Student: Which surface of the target, a nitroreductase, does this nanobody cover? Here are the sequences.

Target: MSGRSSGPPRVIVKATEPVARALAGRRWFPLWAVIHHRGRRSGTAYATPVALVPTVNPHEIVIGLPWGVQTNWAHNVIAAGGATLRWKGRDQPVVAPRIVEAAEAATLARPAFRPIVRRMPAAIVLERA

Starting nanobody: QVQLQESGGGLVQAGGSLTLSCAVSGLIDSIGGVGWFRQAPGKEREFVAAIVLRLDFTYYTDSVKGRFTISRDNAKNTVFLQMNSLKPEDTAVYYCAAHERGRYWRPNAPENYDYWGQGTQVTVSS

This is the structural model for those sequences.
Amino acid sequence: MSGRSSGPPRVIVKATEPVARALAGRRWFPLWAVIHHRGRRSGTAYATPVALVPTVNPHEIVIGLPWGVQTNWAHNVIAAGGATLRWKGRDQPVVAPRIVEAAEAATLARPAFRPIVRRMPAAIVLERA
Amino acid sequence: QVQLQESGGGLVQAGGSLTLSCAVSGLIDSIGGVGWFRQAPGKEREFVAAIVLRLDFTYYTDSVKGRFTISRDNAKNTVFLQMNSLKPEDTAVYYCAAHERGRYWRPNAPENYDYWGQGTQVTVSS
């Protein structure tokens, strides 16, 4: 279904959380983090909960996009060229964001998590700064 | 094993429009993204736009946002760059480039592209 935009897309935290909340109570599933981003037009600061995918390379950050490439916080991160990721109580600058197909994201994931990643329509990959 | 051929360049007056095409042939299924770069005389090659083919997700350099649109056909073997509201500063040789799936890729980094076309000249006169 094609979306219409009369302004920057906005993703409500409750609407964008369902996959993350579904995985939250599972000890072997991806780790919880919060991504801090700013609205492209408004400059408003947002904090969005995300589930990290364990990766083979610890400098790579993979986050699934269960709602696809129209996910507003991901667009904000791409536009800014990075974000701050709060993980395990620490702020980690992340850079070089790119939207990738689920198949590519799965190759970055630890093997046990590849089936979960492959179910996503897309993912965003970032690097620790 | 992938070949890229640009077309659609030419001379146009400022304010005008052009559409560039990048025909992709060979192992097309091995390509995950296509980018457009440009190089003006005496300057370094610079990023213009890119598209993640299977996701239709697009990137643009700031100077072309709102004026240029990158797109692809349904068969995914041709990528287009629609250039509107052209300025003399847009004069350059335009190159399309392709990124092989499964390899590291920053869309704005020329070194992350595995295949390059030969270029097509765009000249915008005042």
């Amino acid at each position: 279904m094609s979306g219409r935009s009369s302004g920057p897309p906005r993703v409500i935290v409750k609407a964008t959380e369902p996959v993350a909340r579904a995985l939250a109570g599972r000890r072997w599933f991806p780790l919880w983090a919060v991504i801090h981003h700013r609205g492209r037009r408004s400059g408003t600061a947002y904090a969005t909960p995300v589930a990290l995918v364990p990766t083979v390379n610890p400098h790579e950050i993979v986050i699934g996009l269960p709602w696809g490439v129209q996910t507003n916080w991901a667009h904000n991160v791409i536009a800014a060229g990075g974000a701050t990721l709060r993980w395990k109580g620490r702020d980690q600058p992340v850079v070089a964001p790119r939207i990738v197909e689920a198949a590519e994201a799965a190759t970055l994931a630890r093997p046990a998590f590849r089936p979960i990643v492959r179910r996503m329509p897309a993912a965003i990959v970032l690097e620790r700064a | 094993q992938v070949q890229l051929q640009e077309s659609g360049g030419g001379l146009v007056q400022a304010g005008g429009s052009l559409t560039l095409s990048c025909a992709v042939s060979g192992l097309i299924d091995s390509i995950g993204g296509v980018g457009w770069f440009r190089q003006a005389p005496g300057k370094e090659r610079e990023f213009v736009a890119a598209i993640v083919l299977r996701l239709d997700f697009t990137y643009y350099t700031d100077s072309v946002k709102g004026r240029f649109t990158i797109s692809r056909d349904n068969a995914k073997n041709t990528v287009f760059l629609q250039m509107n509201s052209l300025k003399p500063e847009d004069t350059a040789v335009y190159y399309c480039a392709a990124h092989e799936r499964g390899r590291y890729w920053r869309p704005n980094a020329p070194e992350n592209y595995d295949y390059w076309g030969q270029g097509t000249q765009v000249t915008v006169s005042s």

Tutor: Its CDR2 loop covers a hydrophobic patch around the target's Val69, Ile78 and Ile99, while CDR3 lies by the charged strand residues Arg98, Glu101 and Glu127. Numbering runs sequentially along each chain, without an antibody scheme. All structures and binding outcomes here come from prediction rather than measurement.

Student: Each round swaps nanobody residues in the reference, the best design so far. What about Gly102→Glu/Arg106→Tyr, in CDR3?

Tutor: Gly102 has no steady contact, and Arg106 rests against the target's Ala96. The pair is predicted to be severely damaging, leaving no reliable pose. Adding an acid and removing a base may suit the nearby target glutamates poorly.

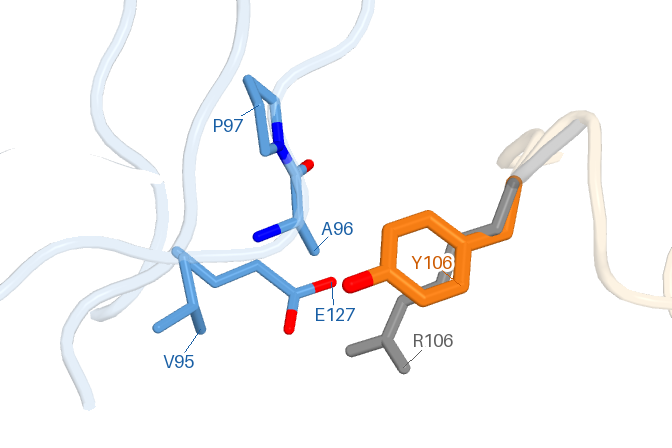
Arg106→Tyr near the target's Ala96 and Glu127, with the old side chain gray, the new orange and target residues blue. Each close-up shows one of several predicted models, with close polar atoms joined by dashes; the text follows the consensus of the predictions, so the two can differ.

Student: And Tyr59→Arg/Tyr104→Leu?

Tutor: In CDR2, Tyr59 touches the target's Ile78 and hydrogen-bonds to its Ile99 backbone. In CDR3, Tyr104 lies against the target's Arg98 and Glu127, hydrogen-bonding to the latter. Replacing both is predicted to be deleterious. Docking becomes uncertain, perhaps for want of their rings and hydroxyls.

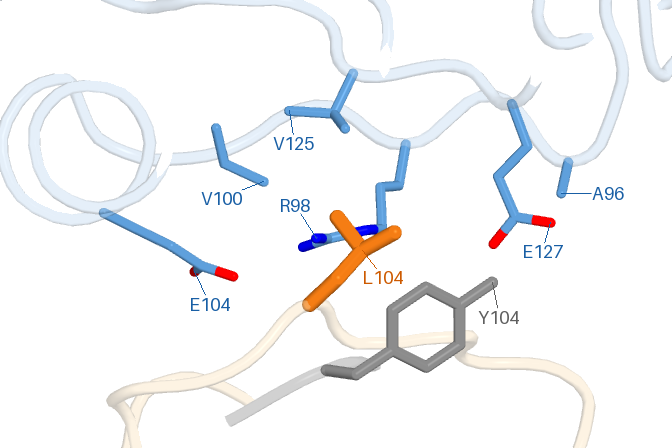
Tyr104→Leu beside the target's Arg98 and Glu127.

Student: What does Gly33→Glu/His99→Arg do?

Tutor: Neither Gly33 in CDR1 nor His99 in CDR3 has a steady contact. This pair is predicted to be advantageous and becomes the reference. Arg99 forms a salt bridge with the target's helical Glu104, which also gains a hydrogen bond from the binder's Gly102 backbone. Glu33 finds no steady partner, and Tyr104 loses its bond to the target's Glu127. The new charge pairing may explain the gain, though neither swap is isolated.

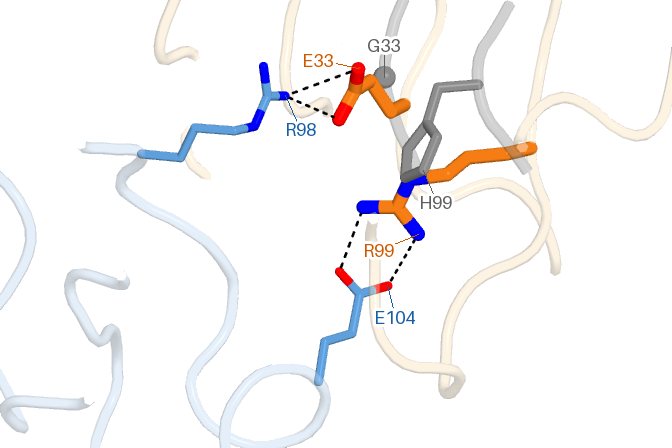
Gly33→Glu/His99→Arg with the target's Arg98 and Glu104.

Student: How about Arg54→Ser/Leu55→Val, in CDR2?

Tutor: Arg54 leans on the target's Glu101, and Leu55 nestles among its Val69, Ile99, Val100, Glu101 and Ala122. Heavy damage is predicted, with no dependable placement. The shorter side chains probably cannot reach those partners.

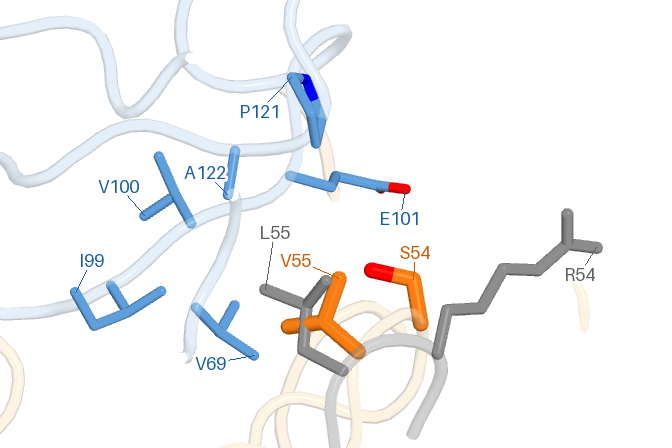
Arg54→Ser/Leu55→Val by the target's Val69, Glu101 and Ala122.

Student: Suppose we take Glu33→Gly/Tyr59→Phe?

Tutor: Glu33 lacks a steady partner; Tyr59 now contacts the target's Arg98 and still bonds to its Ile99 backbone. The change is predicted to be strongly deleterious, and no convincing complex emerges. Phenylalanine lacks the hydroxyl that presumably makes that bond, but Glu33 may also matter indirectly.

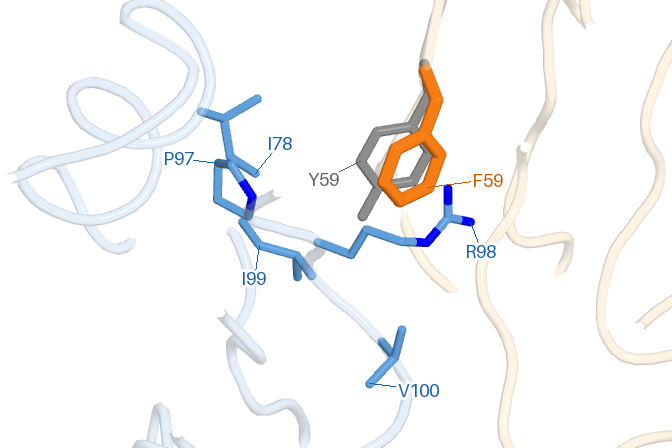
Tyr59→Phe near the target's Arg98 and Ile99.

Student: And Arg101→Val/Gly102→Tyr?

Tutor: The binder's Arg101 forms a salt bridge with the target's Glu101, and the Gly102 backbone bonds to the target's Glu104. Together the swaps are predicted to be very damaging. The pose is unresolved; valine cannot pair with an acid, and tyrosine may crowd a close backbone approach.

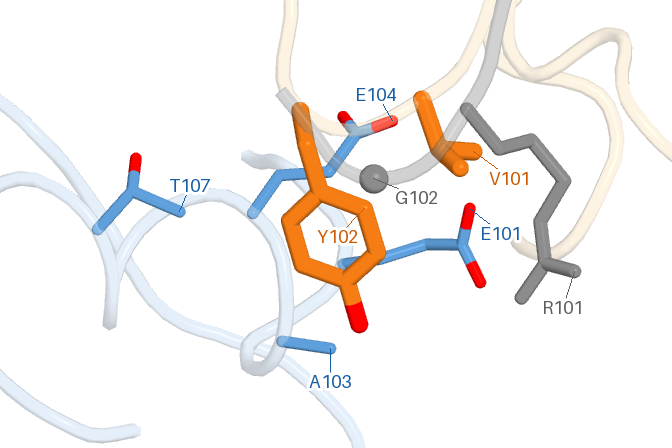
Arg101→Val/Gly102→Tyr facing the target's Glu101 and Glu104.

Student: What happens with Tyr59→Met/Arg99→His?

Tutor: Tyr59 holds the target's Arg98 and Ile99 backbone, while Arg99 pairs with its Glu104. The predicted effect is deleterious. The binder shifts, bringing Met59 against the target's His75, Ile78 and Ala79. His99 has no steady contact, and Gly102 loses its bond to the target's Glu104. New contacts along the helix apparently cannot replace the lost polar anchors.

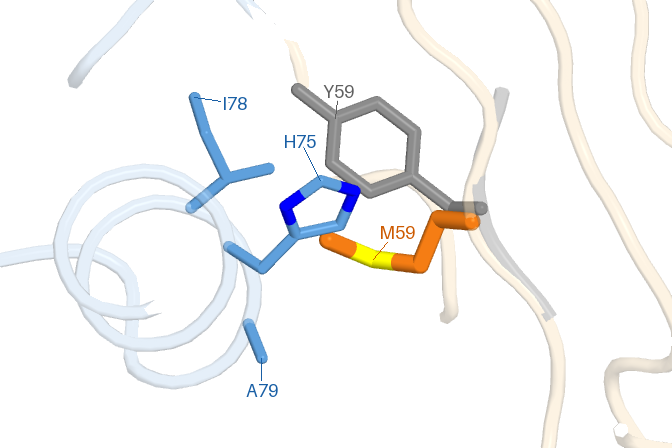
Tyr59→Met with the target's His75, Ile78 and Ala79.

Student: What about Gly102→Asp/Asn108→His?

Tutor: Gly102 has its backbone bond to the target's Glu104, and Asn108, also in CDR3, hydrogen-bonds to the target's Arg98. These swaps are predicted to be highly damaging. Asp102 only grazes the target's Glu104, and His108 touches its Arg98 without bonding. Losing both hydrogen bonds, while setting acid beside acid, is the likely cost.

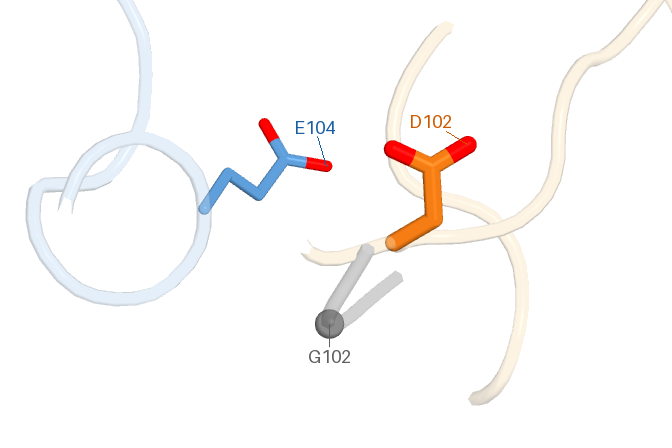
Gly102→Asp beside the target's Glu104.

Student: And Gly32→Phe/Arg54→Thr?

Tutor: Gly32 in CDR1 just brushes the target's Glu101, which Arg54 lies against. A strongly deleterious result is predicted, without a trustworthy pose. The ring may not fit, or that acid may need a long, positive neighbour.

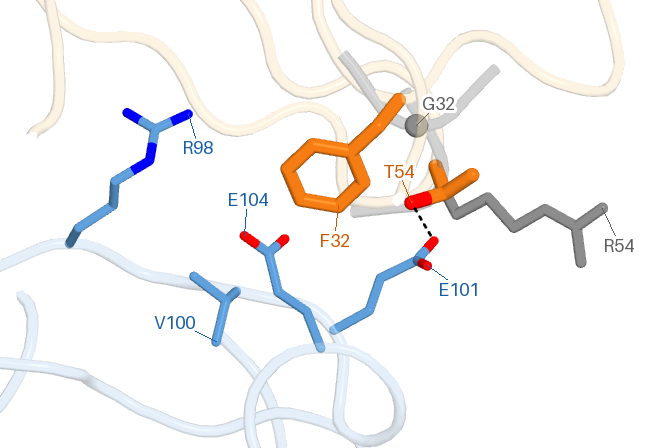
Gly32→Phe/Arg54→Thr near the target's Glu101 and Glu104.

Student: How does Leu55→Phe/Pro107→Gln fare?

Tutor: Leu55 occupies the patch between the target's Val69 and Ala122, and Pro107 in CDR3 touches the target's Arg98. The combination is predicted to be severely damaging. No clear docking remains, perhaps because a rigid ring fits poorly where leucine sits.

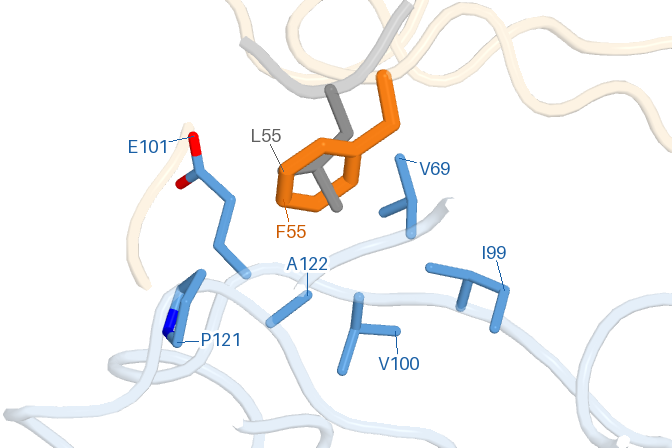
Leu55→Phe among the target's Val69, Val100 and Ala122.

Student: And Leu55→Trp/Tyr104→Asp?

Tutor: Leu55 sits in that same patch. Tyr104 now touches the target's Leu108 and makes a backbone hydrogen bond with its Thr107. This is predicted to be very deleterious, with placement left in doubt. Tryptophan may be too bulky, and aspartate is a poor partner for leucine.

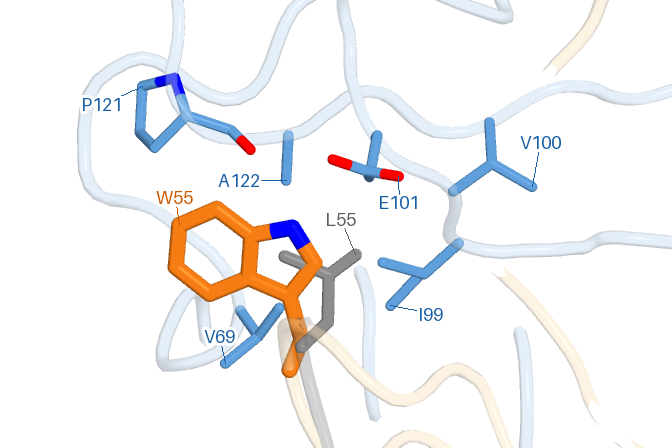
Leu55→Trp near the target's Val69, Ile99 and Ala122.

Student: What of Pro107→Gln/Asp114→Lys?

Tutor: Pro107 touches the target's Arg98, while Asp114, further along CDR3, has no steady contact. The pair is predicted to be beneficial and is carried forward. Neither new residue holds the target, but the binder's Tyr104 now lies against the target's Arg98, and Trp105 gains a backbone bond to it, although the binder's Arg99 also nears that like charge. The loop may settle differently. Since Gln107 is accommodated here, Phe55 looks the likelier problem in their earlier pairing.

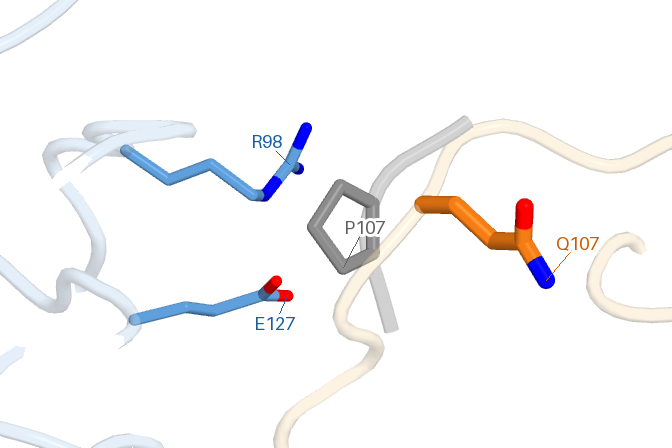
Pro107→Gln near the target's Arg98 and Glu127.

Student: And Asp29→Ser/Thr58→Pro?

Tutor: Neither Asp29 in CDR1 nor Thr58 in CDR2 steadily touches the target. Swapping them is predicted to be advantageous, giving a new reference. Both positions remain out of contact, yet the binder's Arg106 gains a salt bridge with the target's Glu60. Proline might stiffen CDR2, and losing an acid might help, but the contacts don't establish why.

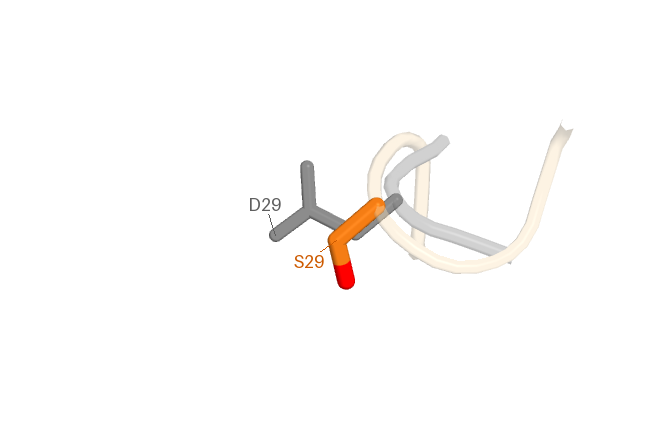
Asp29→Ser, with no target residue close enough to draw.

Student: What about Leu55→Glu/Phe57→Leu?

Tutor: Leu55 contacts the target's Val69, Val100, Glu101 and Ala122; its CDR2 neighbour Phe57 contacts the target's Val69, His75, Ile78 and Ile99. The prediction is severe damage and no settled pose. Probably the patch resists a buried charge, and leucine covers less of it than phenylalanine.

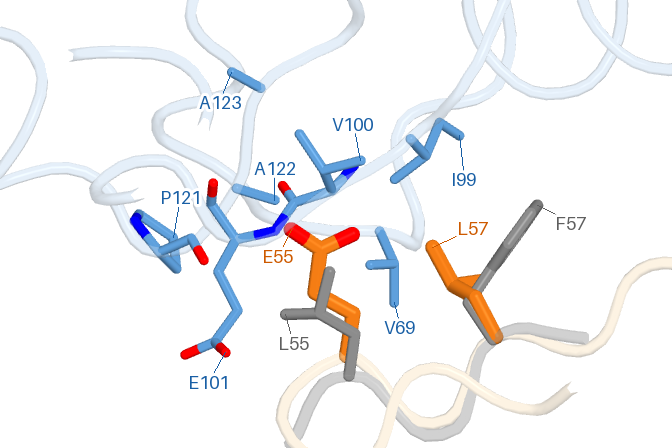
Leu55→Glu/Phe57→Leu by the target's Val69, Ile99 and Glu101.

Student: And Leu55→Glu/Tyr104→Met?

Tutor: Leu55 has those same partners, and Tyr104 now lies among the target's Arg98, Val100, Leu108 and Val125. This pair is predicted to be strongly deleterious, with no credible docking. Glu55 could repel the target's Glu101, so methionine's own effect is unclear.

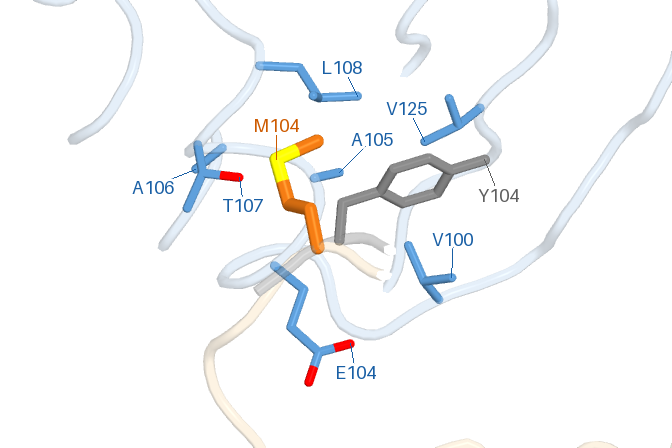
Tyr104→Met near the target's Val100, Leu108 and Val125.

Student: How about Gly32→Arg/Leu55→Trp?

Tutor: Gly32 skims the target's Glu101, and Leu55 fills its usual patch. The swaps are predicted to be highly damaging. Arg32 makes a salt bridge with the target's Glu104, and Trp55 stays on the patch without reaching the target's Ala122. But the binder shifts: Gly102 loses the target's Glu104, and Tyr104 loses its Arg98. The added bulk seems to displace more than a new salt bridge repays.

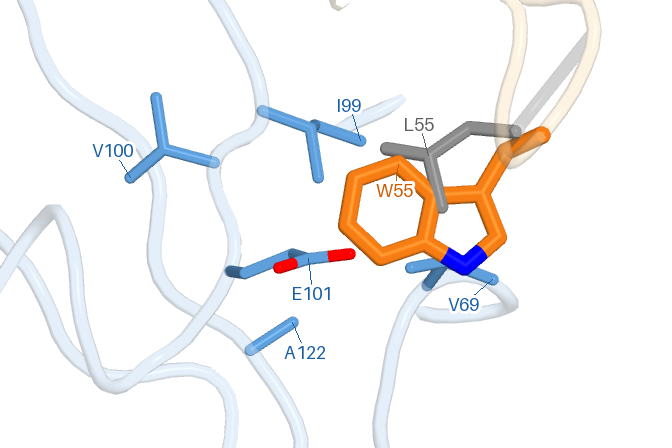
Leu55→Trp with the target's Val69, Ile99 and Glu101.

Student: And Gly32→His/Arg106→Phe?

Tutor: Gly32 lies at the edge of the target's Glu101, while Arg106 forms salt bridges with its Glu60 and Glu127. A very deleterious outcome is predicted, and the pose is uncertain. Phenylalanine cannot keep those bridges, and histidine may crowd the glycine's site.

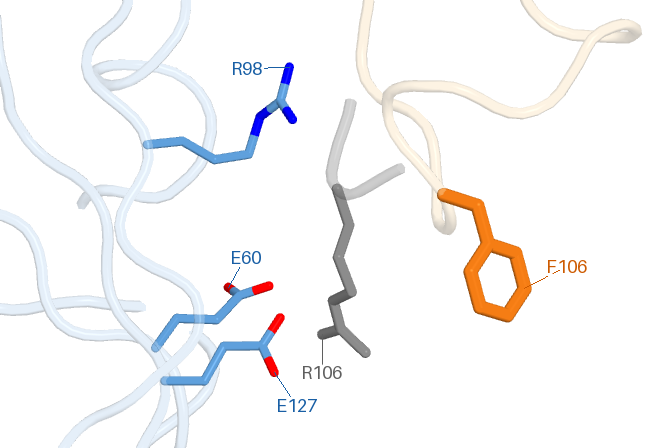
Arg106→Phe beside the target's Glu60 and Glu127.

Student: What does Arg103→Ser/Trp105→Ile do?

Tutor: In CDR3, Arg103 only grazes the target's Glu104, and Trp105 bonds to its Arg98 through the backbone. The pair is predicted to be neutral, so the reference stands. Ser103 brushes the target's Glu104 and Thr107, and Ile105 keeps the backbone bond, suggesting that neither original side chain contributes much.

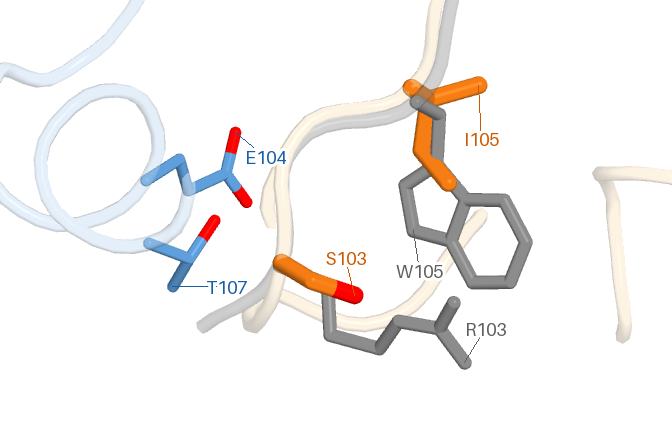
Arg103→Ser/Trp105→Ile near the target's Glu104 and Thr107.

Student: Which design comes out best overall?

Tutor: The one carrying Asp29→Ser/Gly33→Glu/Thr58→Pro/His99→Arg/Pro107→Gln/Asp114→Lys. It is predicted to bind far better than the start, with a confidently modelled interface. Here Glu33 forms a salt bridge with the target's Arg98, while Arg99 sits near that arginine and no longer shows its bridge to the target's Glu104.

Final nanobody: QVQLQESGGGLVQAGGSLTLSCAVSGLISSIGEVGWFRQAPGKEREFVAAIVLRLDFPYYTDSVKGRFTISRDNAKNTVFLQMNSLKPEDTAVYYCAARERGRYWRQNAPENYKYWGQGTQVTVSS

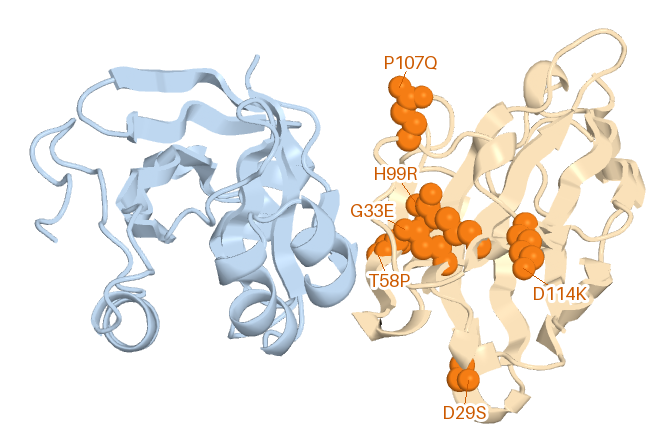
The whole final complex, with the target pale blue, the binder pale orange and side chains differing from the start as orange spheres.

Student: So what does this target want from a binder?

Tutor: The predictions favor the binder's Leu55 and Phe57 on the hydrophobic patch around the target's Val69, with Tyr59 bonding to the target's Ile99 backbone and Tyr104 covering its Val100, Leu108 and Val125. They favor positive side chains at the target's acids: the binder's Arg54 and Arg101 at Glu101, and Arg106 at Glu60 and Glu127. The target's Arg98 suits acidic and hydrogen-bonding partners, supplied by the binder's Glu33, Asn108 and Trp105 backbone.

Swaps come in pairs, so individual contributions remain inferences. Still, the predictions favor keeping glycine at binder positions 32 and 102, and avoiding smaller, aromatic or acidic replacements for Leu55. Binder positions 103 and 105 look more forgiving, and the predicted gains come from changing residues with little or no target contact while keeping the anchors.